User: The target is a nuclear transport factor 2 family protein from a Betaproteobacteria bacterium.

Target sequence: MPHSLADKQAINDLVSRYNMAMDHAQANDWADTFTGDGELNIDGKTIAKGRAALVAMVENAAKGTYRGRHWVCNALIDGEGDTARLRMYVLSFNIVEGITPRVMGEYDDKLVRVNSEWKFKQRNITFVAGKSGIVR

Starting nanobody, numbered sequentially along the chain: EVQLVESGGGLVQPGGSLRLSCTTSTSSGRIYDAGWYRQAPGKQRELVASIYEGGRTKYADSMKGRFTISRDNARNTVFLEMNNLTTEDTAVYYCNADVQEYNFLPFHYWGQGTQVTVSS

Predicted complex (target, then binder):
Amino acid sequence: MPHSLADKQAINDLVSRYNMAMDHAQANDWADTFTGDGELNIDGKTIAKGRAALVAMVENAAKGTYRGRHWVCNALIDGEGDTARLRMYVLSFNIVEGITPRVMGEYDDKLVRVNSEWKFKQRNITFVAGKSGIVR
Amino acid sequence: EVQLVESGGGLVQPGGSLRLSCTTSTSSGRIYDAGWYRQAPGKQRELVASIYEGGRTKYADSMKGRFTISRDNARNTVFLEMNNLTTEDTAVYYCNADVQEYNFLPFHYWGQGTQVTVSS
């Protein structure tokens, strides 16, 4: 079954909930956007897998001074039925000392619909520019 | 895994000076915002100084004028210069920092601490 307009809207809402929760240090709400075995990968390396690891990432970041806002755009949604591939651009900013660009990245995600809710099964992030410890 | 490594502690006489250093255990993690804290026996851990990625600094009122925090981004190192030390400065000094190894979120780390003892 092709994805409906309602499915596409629900996927965009999921993305918004992910970013809002992360940016406001709502670690449990953020982890809830993933499946129970969901994983976050950067440049082919698994950074977190499973709820406990996902919660810990946001909780740890909240202990520091970093305060961020994530801006996303250019959603391409492919697939059908209860699975989807989502590609997007992301810009992140550090807002502690004004608005400071941090990174530009690209998402390539695997989504699943479980109990009428879309969730991230995998979020794969590729660095394309910005301040990081990894040089491309 | 990234660890913060402090050095430069030791025994010094009153009026003396020390320079503490803090860096990462690996070359892949970049220190963003960082700070020095201290904990004297029987007291709570307290802020000494902070330095932000952009270079802005913040000092606890009691340290004003005697201590200087600085950074060398090329060496991925944060320093604390401590001058005119008194016995009341005796404490374990801890580095903390936001360290970014990934293009996602900086992670917050604490060092193991370095002892500074000021006694005659």
């Amino acid at each position: 079954m092709p994805h409906s307009l309602a499915d596409k809207q629900a996927i965009n809402d999921l993305v918004s909930r992910y970013n809002m929760a992360m940016d406001h240090a709502q670690a449990n709400d953020w982890a809830d956007t993933f499946t129970g075995d969901g994983e976050l990968n950067i440049d082919g390396k698994t950074i977190a897998k499973g709820r406990a690891a996902l919660v810990a990432m946001v909780e740890n970041a909240a202990k520091g001074t970093y305060r961020g806002r994530h801006w996303v755009c250019n959603a391409l949604i492919d697939g059908e039925g209860d699975t989807a591939r989502l590609r997007m651009y992301v810009l992140s900013f550090n807002i502690v000392e004004g608005i400071t660009p941090r990174v530009m990245g690209e998402y390539d995600d695997k989504l699943v619909r479980v109990n009428s809710e879309w969730k991230f099964k995998q979020r794969n992030i590729t660095f394309v520019a910005g301040k990081s410890g990894i040089v491309r | 895994e990234v660890q913060l490594v402090e050095s430069g502690g030791g025994l010094v006489q009153p009026g003396g000076s020390l320079r503490l250093s803090c860096t990462t255990s690996t070359s892949s993690g970049r220190i963003y915002d960082a700070g020095w804290y201290r904990q004297a026996p029987g007291k709570q851990r307290e802020l000494v100084a902070s330095i932000y990625e952009g270079g802005r600094t913040k000092y606890a009122d009691s340290m004003k004028g005697r201590f200087t925090i600085s950074r060398d981004n090329a060496r991925n190192t944060v320093f604390l210069e401590m001058n005119n030390l008194t016995t009341e400065d005796t404490a374990v000094y801890y580095c903390n920092a936001d360290v970014q190894e990934y293009n996602f979120l900086p992670f917050h780390y604490w060092g193991q601490g370095t002892q500074v003892t000021v006694s005659s």

All structures and binding outcomes here are computed predictions, not measurements.

Rate Tyr32Glu + Tyr52Leu + Leu105Arg as a modification to the binder.

Advisor: Harmful, the prediction says. The mutant replaces aromatic rings in CDR1 and CDR2 and puts a charge in place of a CDR3 leucine. Neither version has a reliable placement on the target, so contacts cannot explain the drop. The starting design remains the reference.

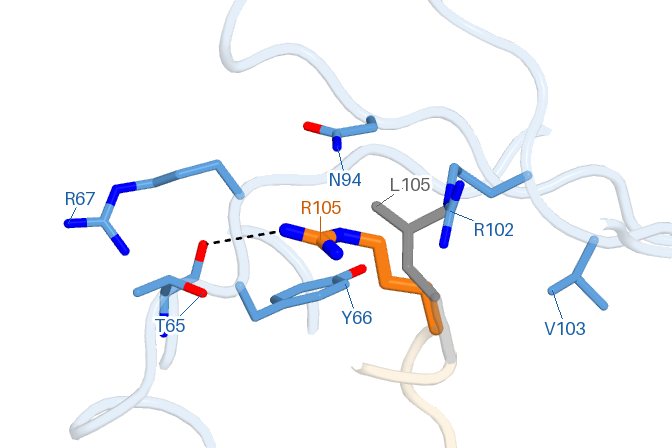
Leu105Arg, with the old binder overlaid on the new pose, the old side chain gray, the new one orange, and target residues including Tyr66 and Arg102 blue. Throughout, dashed lines are the polar contacts of just the one model drawn; the text goes by what most predictions agree on, which may be fewer bonds.

User: Imagine a binder that differs from the reference only by Gly29Tyr + Gln100Asp. How would its affinity compare?

Advisor: Its predicted affinity is far higher. The binder now takes a defined pose, in which Asp100 of CDR3 forms a salt bridge with target Arg102. Tyr29 in CDR1 makes no consistent contact. The charge pair is the likelier explanation, though replacing a flexible glycine could also steady CDR1. This mutant becomes the reference.

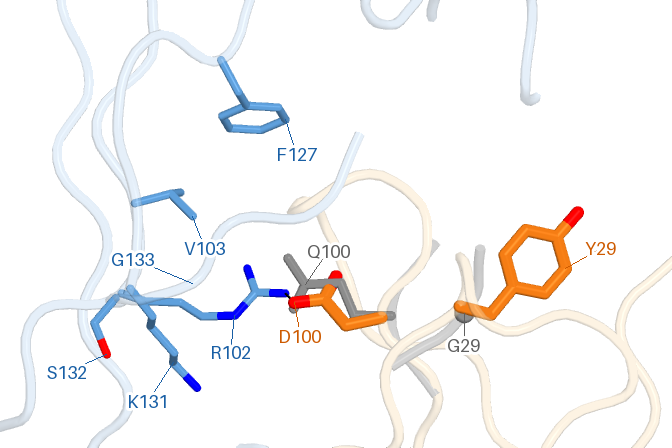
Gly29Tyr + Gln100Asp, shown with target Arg102, Lys131 and Ser132.

User: Evaluate Leu105Phe + Phe107Gly: better binder, worse binder, or equivalent?

Advisor: A far worse binder, as modelled. In the reference, CDR3's Leu105 rests against target Met22, Met57, Val58, Ala61 and Tyr66, and binder Phe107 also covers that Met57. The mutant has no dependable pose. A rigid ring may fit the leucine's space poorly, while glycine removes nonpolar surface and loosens the loop. The reference stands.

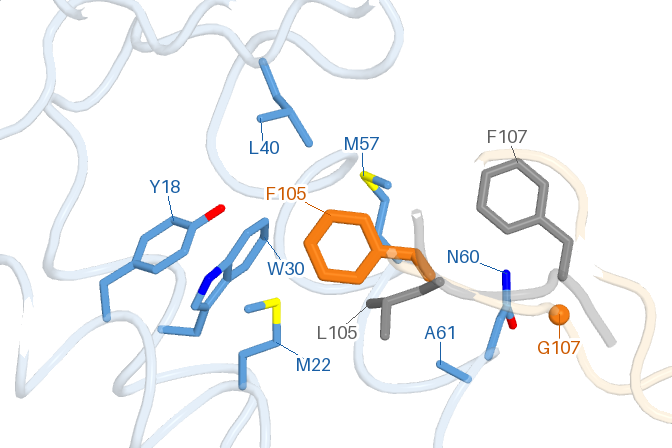
Leu105Phe + Phe107Gly, shown with target Met22, Met57 and Ala61.

User: Estimate whether Tyr102His + Pro106Val improves, impairs, or maintains binding.

Advisor: It is expected to maintain binding. In CDR3, His102 keeps the tyrosine's packing against target Ile42 and Ile47 but lacks its hydrogen bond to Lys45. Binder Val106 still touches target Tyr66, though not Arg102 as proline does. The lost contacts seem dispensable, or are offset by changes elsewhere. Neither substitution is kept.

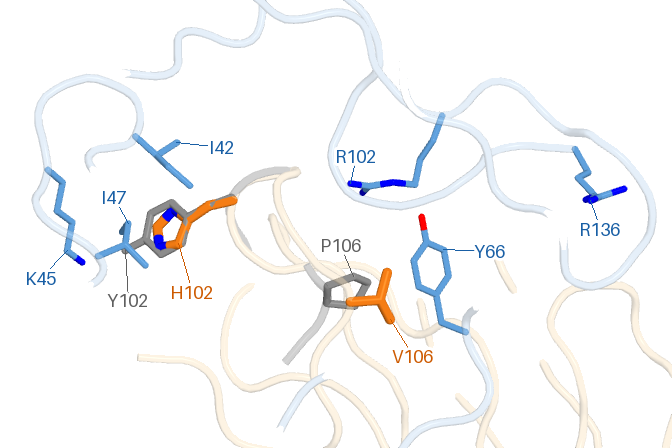
Tyr102His + Pro106Val, shown with target Ile42, Lys45, Ile47 and Tyr66.

User: Can I order Arg56Tyr + Phe104Glu without worrying about losing binding?

Advisor: No, predicted binding drops. CDR3's Phe104 fills a hydrophobic pocket lined by target Met22, Trp30, Leu40, Ile42, Met57, Ile125 and Phe127. Glutamate finds hydrogen bonds to target Tyr18, His70 and Tyr107, but these probably do not repay the cost of burying a charge. In CDR2, Tyr56 touches target Glu97 without arginine's salt bridge, so either change may contribute. The reference stays.

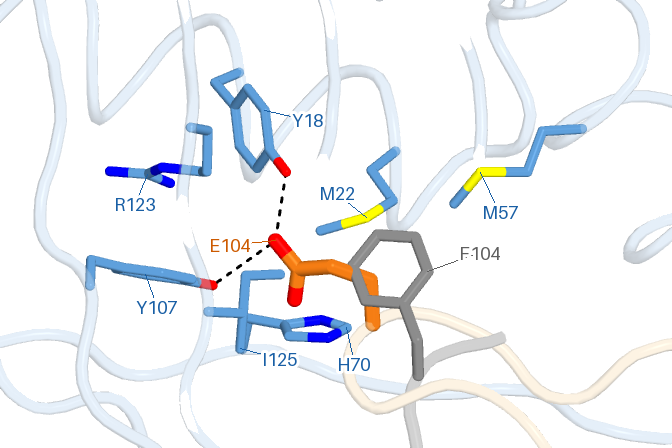
Phe104Glu, shown with target Tyr18, Met22, His70 and Tyr107.

User: Rate Asp33Asn + Gly54Ser as a modification.

Advisor: Beneficial, by prediction. Ser54 in CDR2 hydrogen-bonds to target Glu97, which glycine only grazes. Asn33 in CDR1 keeps the hydrogen bond to target Thr65 while shedding a negative charge. The added bond, the lost charge or both could help, and the pair joins the reference.

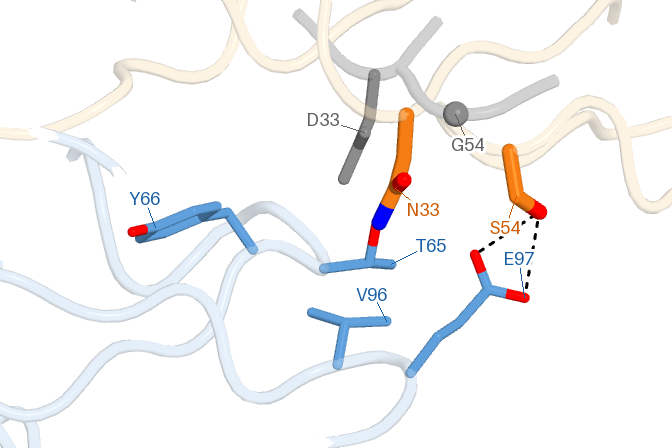
Asp33Asn + Gly54Ser, shown with target Thr65 and Glu97.

User: How would affinity compare with only Tyr102Gly + His108Asn changed?

Advisor: Computed affinity is roughly unchanged. In CDR3, Gly102 gives up the ring's packing on target Ile42 and Ile47. Binder Asn108 stays against target Lys63 and Gly64 but loses a backbone hydrogen bond to Asn60. The tyrosine ring appears inessential here, although a new backbone bond between binder Ser54 and target Glu97 may compensate. The reference is unchanged.

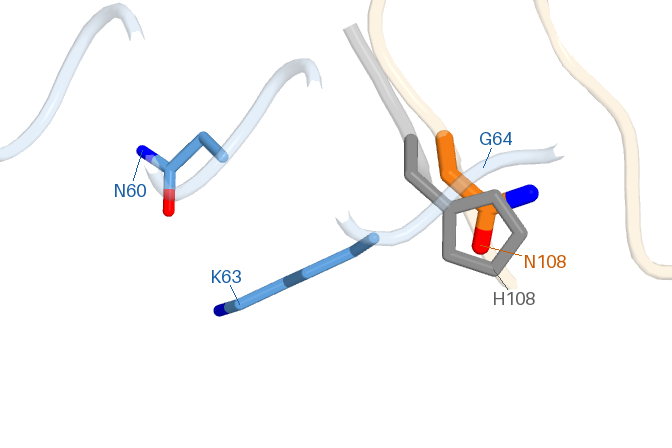
His108Asn, shown with target Asn60, Lys63 and Gly64.

User: Evaluate Asp100Asn + Tyr102Pro + Asn103His: better, worse, or equivalent?

Advisor: Far worse in the prediction, with no trustworthy pose. Neutral Asn100 cannot form the salt bridge to target Arg102. Proline restricts the CDR3 backbone, and histidine replaces an asparagine that hydrogen-bonds to target Ser132 and Arg102. Since binder position 102 tolerates histidine and glycine, the missing tyrosine alone is an unlikely cause. Lost charge or a distorted loop is more plausible. None is kept.

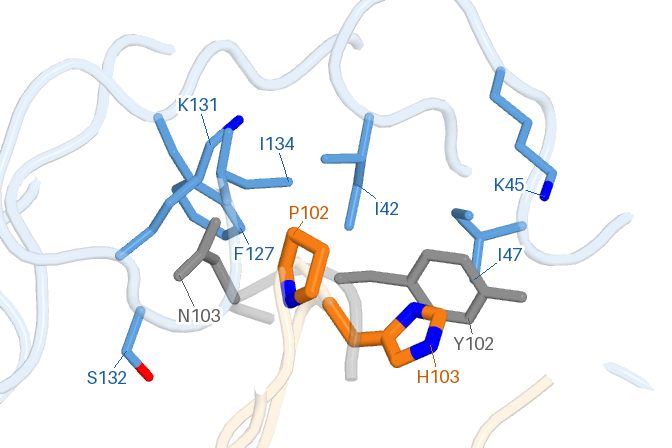
Tyr102Pro + Asn103His, shown with target Ile42, Ile47, Phe127 and Ser132.

User: Does Phe104Val + His108Asn improve, impair, or maintain binding?

Advisor: Modelled binding is maintained. Binder Val104 reaches less of the pocket than phenylalanine but still contacts target Met22, Leu40 and Met57, and the backbone bond to Arg102 survives. Set beside the glutamate mutant, this suggests that nonpolar character matters more here than size. Binder Asn108 again lies against target Lys63 and Gly64. The reference holds.

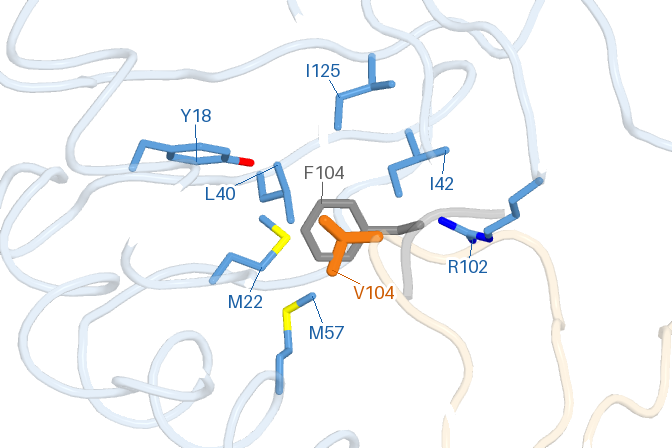
Phe104Val, shown with target Met22, Leu40 and Met57.

User: Can I order Asn33Val + Pro106Tyr without risking binding?

Advisor: No, binding is expected to fall. Binder Val33 touches target Thr65 but cannot make asparagine's side-chain hydrogen bond. Binder Tyr106 contacts target Arg102 as well as Tyr66, yet nearby binder Asn103 loses its backbone bond to that arginine. The missing polar contacts, or a CDR3 less constrained without proline, may be responsible. Both substitutions are dropped.

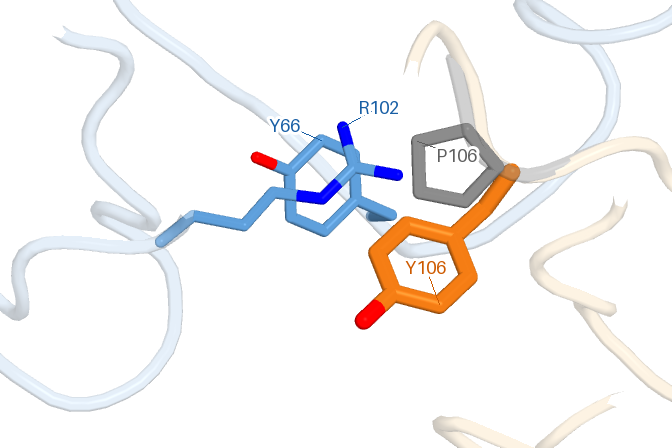
Pro106Tyr, shown with target Tyr66 and Arg102.

User: Rate Arg30Tyr + Asn103Ser + His108Asn as a modification.

Advisor: It is predicted to be beneficial. Tyr30 in CDR1 lies against target Lys131, which the like-charged arginine scarcely reaches, and binder Glu53 gains a salt bridge to that lysine. In CDR3, Ser103 gives up asparagine's hydrogen bonds, and Asn108 retains only the contact with target Gly64. The gains around the lysine plausibly outweigh these losses, though no substitution is tested alone. All three enter the reference.

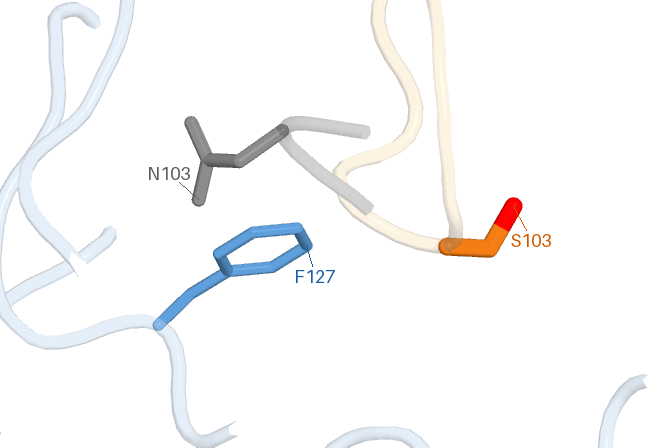
Asn103Ser, shown with target Phe127 and the old binder overlaid on the new pose.

User: Imagine the reference with Tyr32Glu + Tyr52Phe. How would its affinity compare?

Advisor: Predicted affinity is lower. Binder Tyr32 packs against target Tyr66, Asn94 and Lys131, and glutamate trades this for a salt bridge to Arg102. The pose shifts, and CDR2 loses hydrogen bonds to target Asn94 and Glu97. Binder Phe52 preserves the packing on target Val96 and Glu97, so the lost CDR1 ring is the likelier cause. The reference stays.

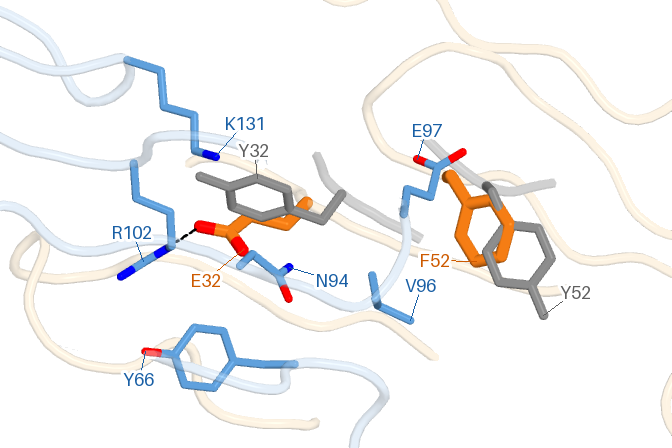
Tyr32Glu + Tyr52Phe, shown with target Tyr66, Asn94, Val96 and Arg102.

User: Evaluate Tyr30Ile + Glu53Asp: better, worse, or equivalent?

Advisor: A worse binder, as computed. Binder Ile30 still touches target Lys131, and binder Asp53 keeps the salt bridge to it, but the hydrogen bond to target Asn94 disappears. Aspartate is one carbon shorter than glutamate and may be unable to reach both partners. Losing the aromatic ring could also count. Neither change carries forward.

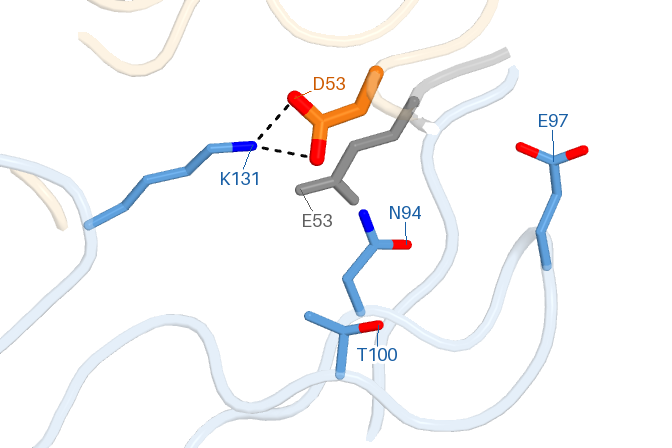
Glu53Asp, shown with target Asn94 and Lys131.

User: Estimate whether Arg56Lys + Asp98Glu improves, impairs, or maintains binding.

Advisor: It is predicted to impair binding severely, despite conserving both charges. Binder Lys56 loses arginine's salt bridge to target Glu97. Glu98 in CDR3 keeps aspartate's packing and hydrogen bonds along the target's Gly64 to Tyr66 loop, though its extra length may displace neighbours. The contacts do not fully explain so large a drop. The reference stands.

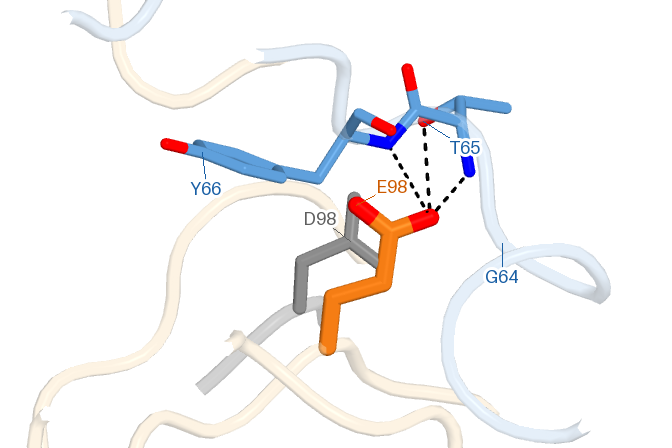
Asp98Glu, shown with target Gly64, Thr65 and Tyr66.

User: Can I order Tyr29Ala + Asp98Leu + Asn108Tyr without losing binding?

Advisor: No, modelled binding falls sharply, and the pose becomes uncertain. Binder Asp98 hydrogen-bonds to the backbone of target Thr65 and Tyr66, which a leucine side chain cannot do. Binder Tyr108 adds bulk near target Gly64, while Ala29 in the binder removes a ring that only brushes target Ser132. Disrupted contact with the Thr65 loop is a reasonable inference. None is kept.

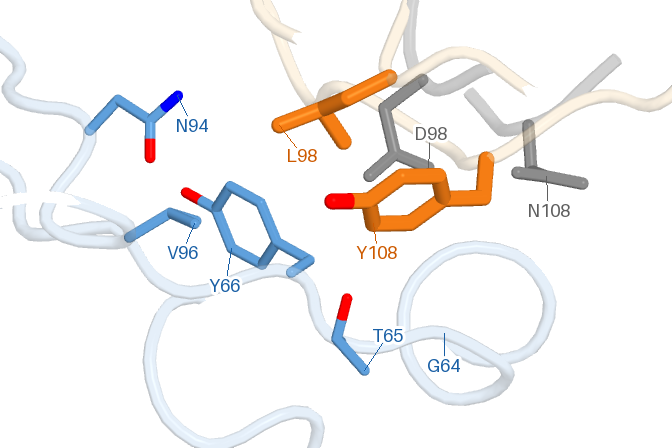
Asp98Leu + Asn108Tyr, shown with target Gly64, Thr65 and Tyr66.

User: Rate Asn33Ile + Asp100Ala as a modification.

Advisor: Very harmful, according to the prediction. Binder Ala100 loses the salt bridge to target Arg102. Binder Ile33 packs against target Thr65 and Tyr66, but the hydrogen bonds to Thr65 from binder positions 33 and 98 both vanish. Nonpolar contact seems a poor replacement for these polar links. The reference is retained.

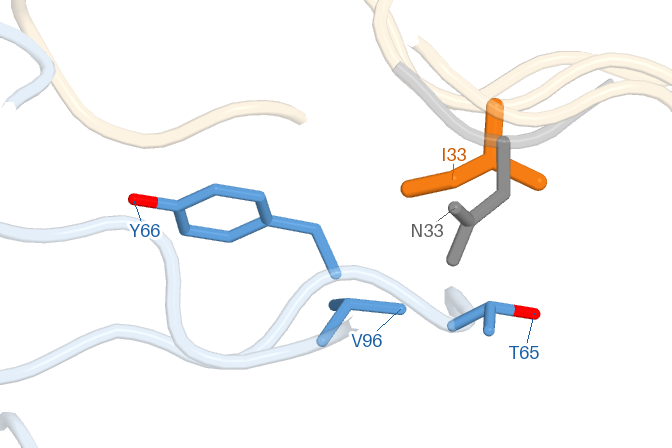
Asn33Ile, shown with target Thr65, Tyr66 and Val96.

User: Which design ranks best overall, and what does this target want from a binder?

Advisor: The best carries Gly29Tyr + Arg30Tyr + Asp33Asn + Gly54Ser + Gln100Asp + Asn103Ser + His108Asn. It is predicted to bind far better than the start, with a confidently modelled interface.

Its sequence: EVQLVESGGGLVQPGGSLRLSCTTSTSSYYIYNAGWYRQAPGKQRELVASIYESGRTKYADSMKGRFTISRDNARNTVFLEMNNLTTEDTAVYYCNADVDEYSFLPFNYWGQGTQVTVSS

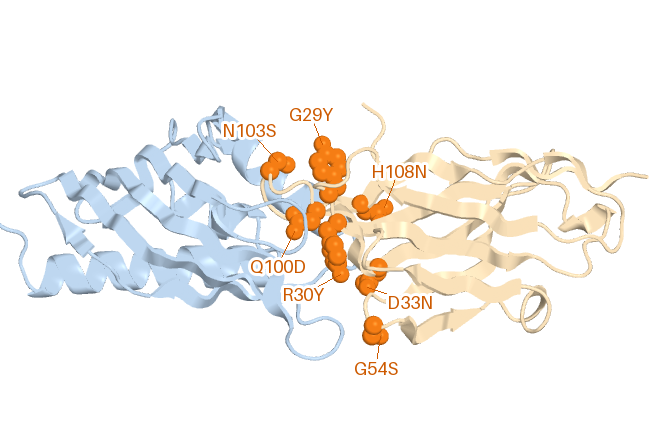
The whole final complex, with the target pale blue, the binder pale orange and side chains that differ from the start as orange spheres.

The substitutions come in groups, so individual roles are inferred. The predictions favor a CDR3 with nonpolar residues at 104, 105 and 107, covering the target's pocket and adjoining surface around Met22, Met57 and Ala61. Phenylalanine or valine serves at 104. They also favor two binder aspartates: Asp98 against the target's Thr65 loop, and Asp100 paired with target Arg102.

In CDR1 and CDR2, they favor tyrosines at 30 and 32 against target Lys131, Asn33 bonded to target Thr65, Glu53 spanning target Asn94 and Lys131, and Ser54 and Arg56 engaging target Glu97. Binder positions 102 and 108 allow some variety.

The changes to avoid in the binder are those found in mutants with weaker predicted binding: charge at 32 or 104, aliphatic side chains at 33, loss of aspartate at 98 or 100, and proline at 102 or glycine at 107. Even swaps that conserve charge at 53, 56 and 98 deserve caution, since reach and shape appear to matter alongside charge.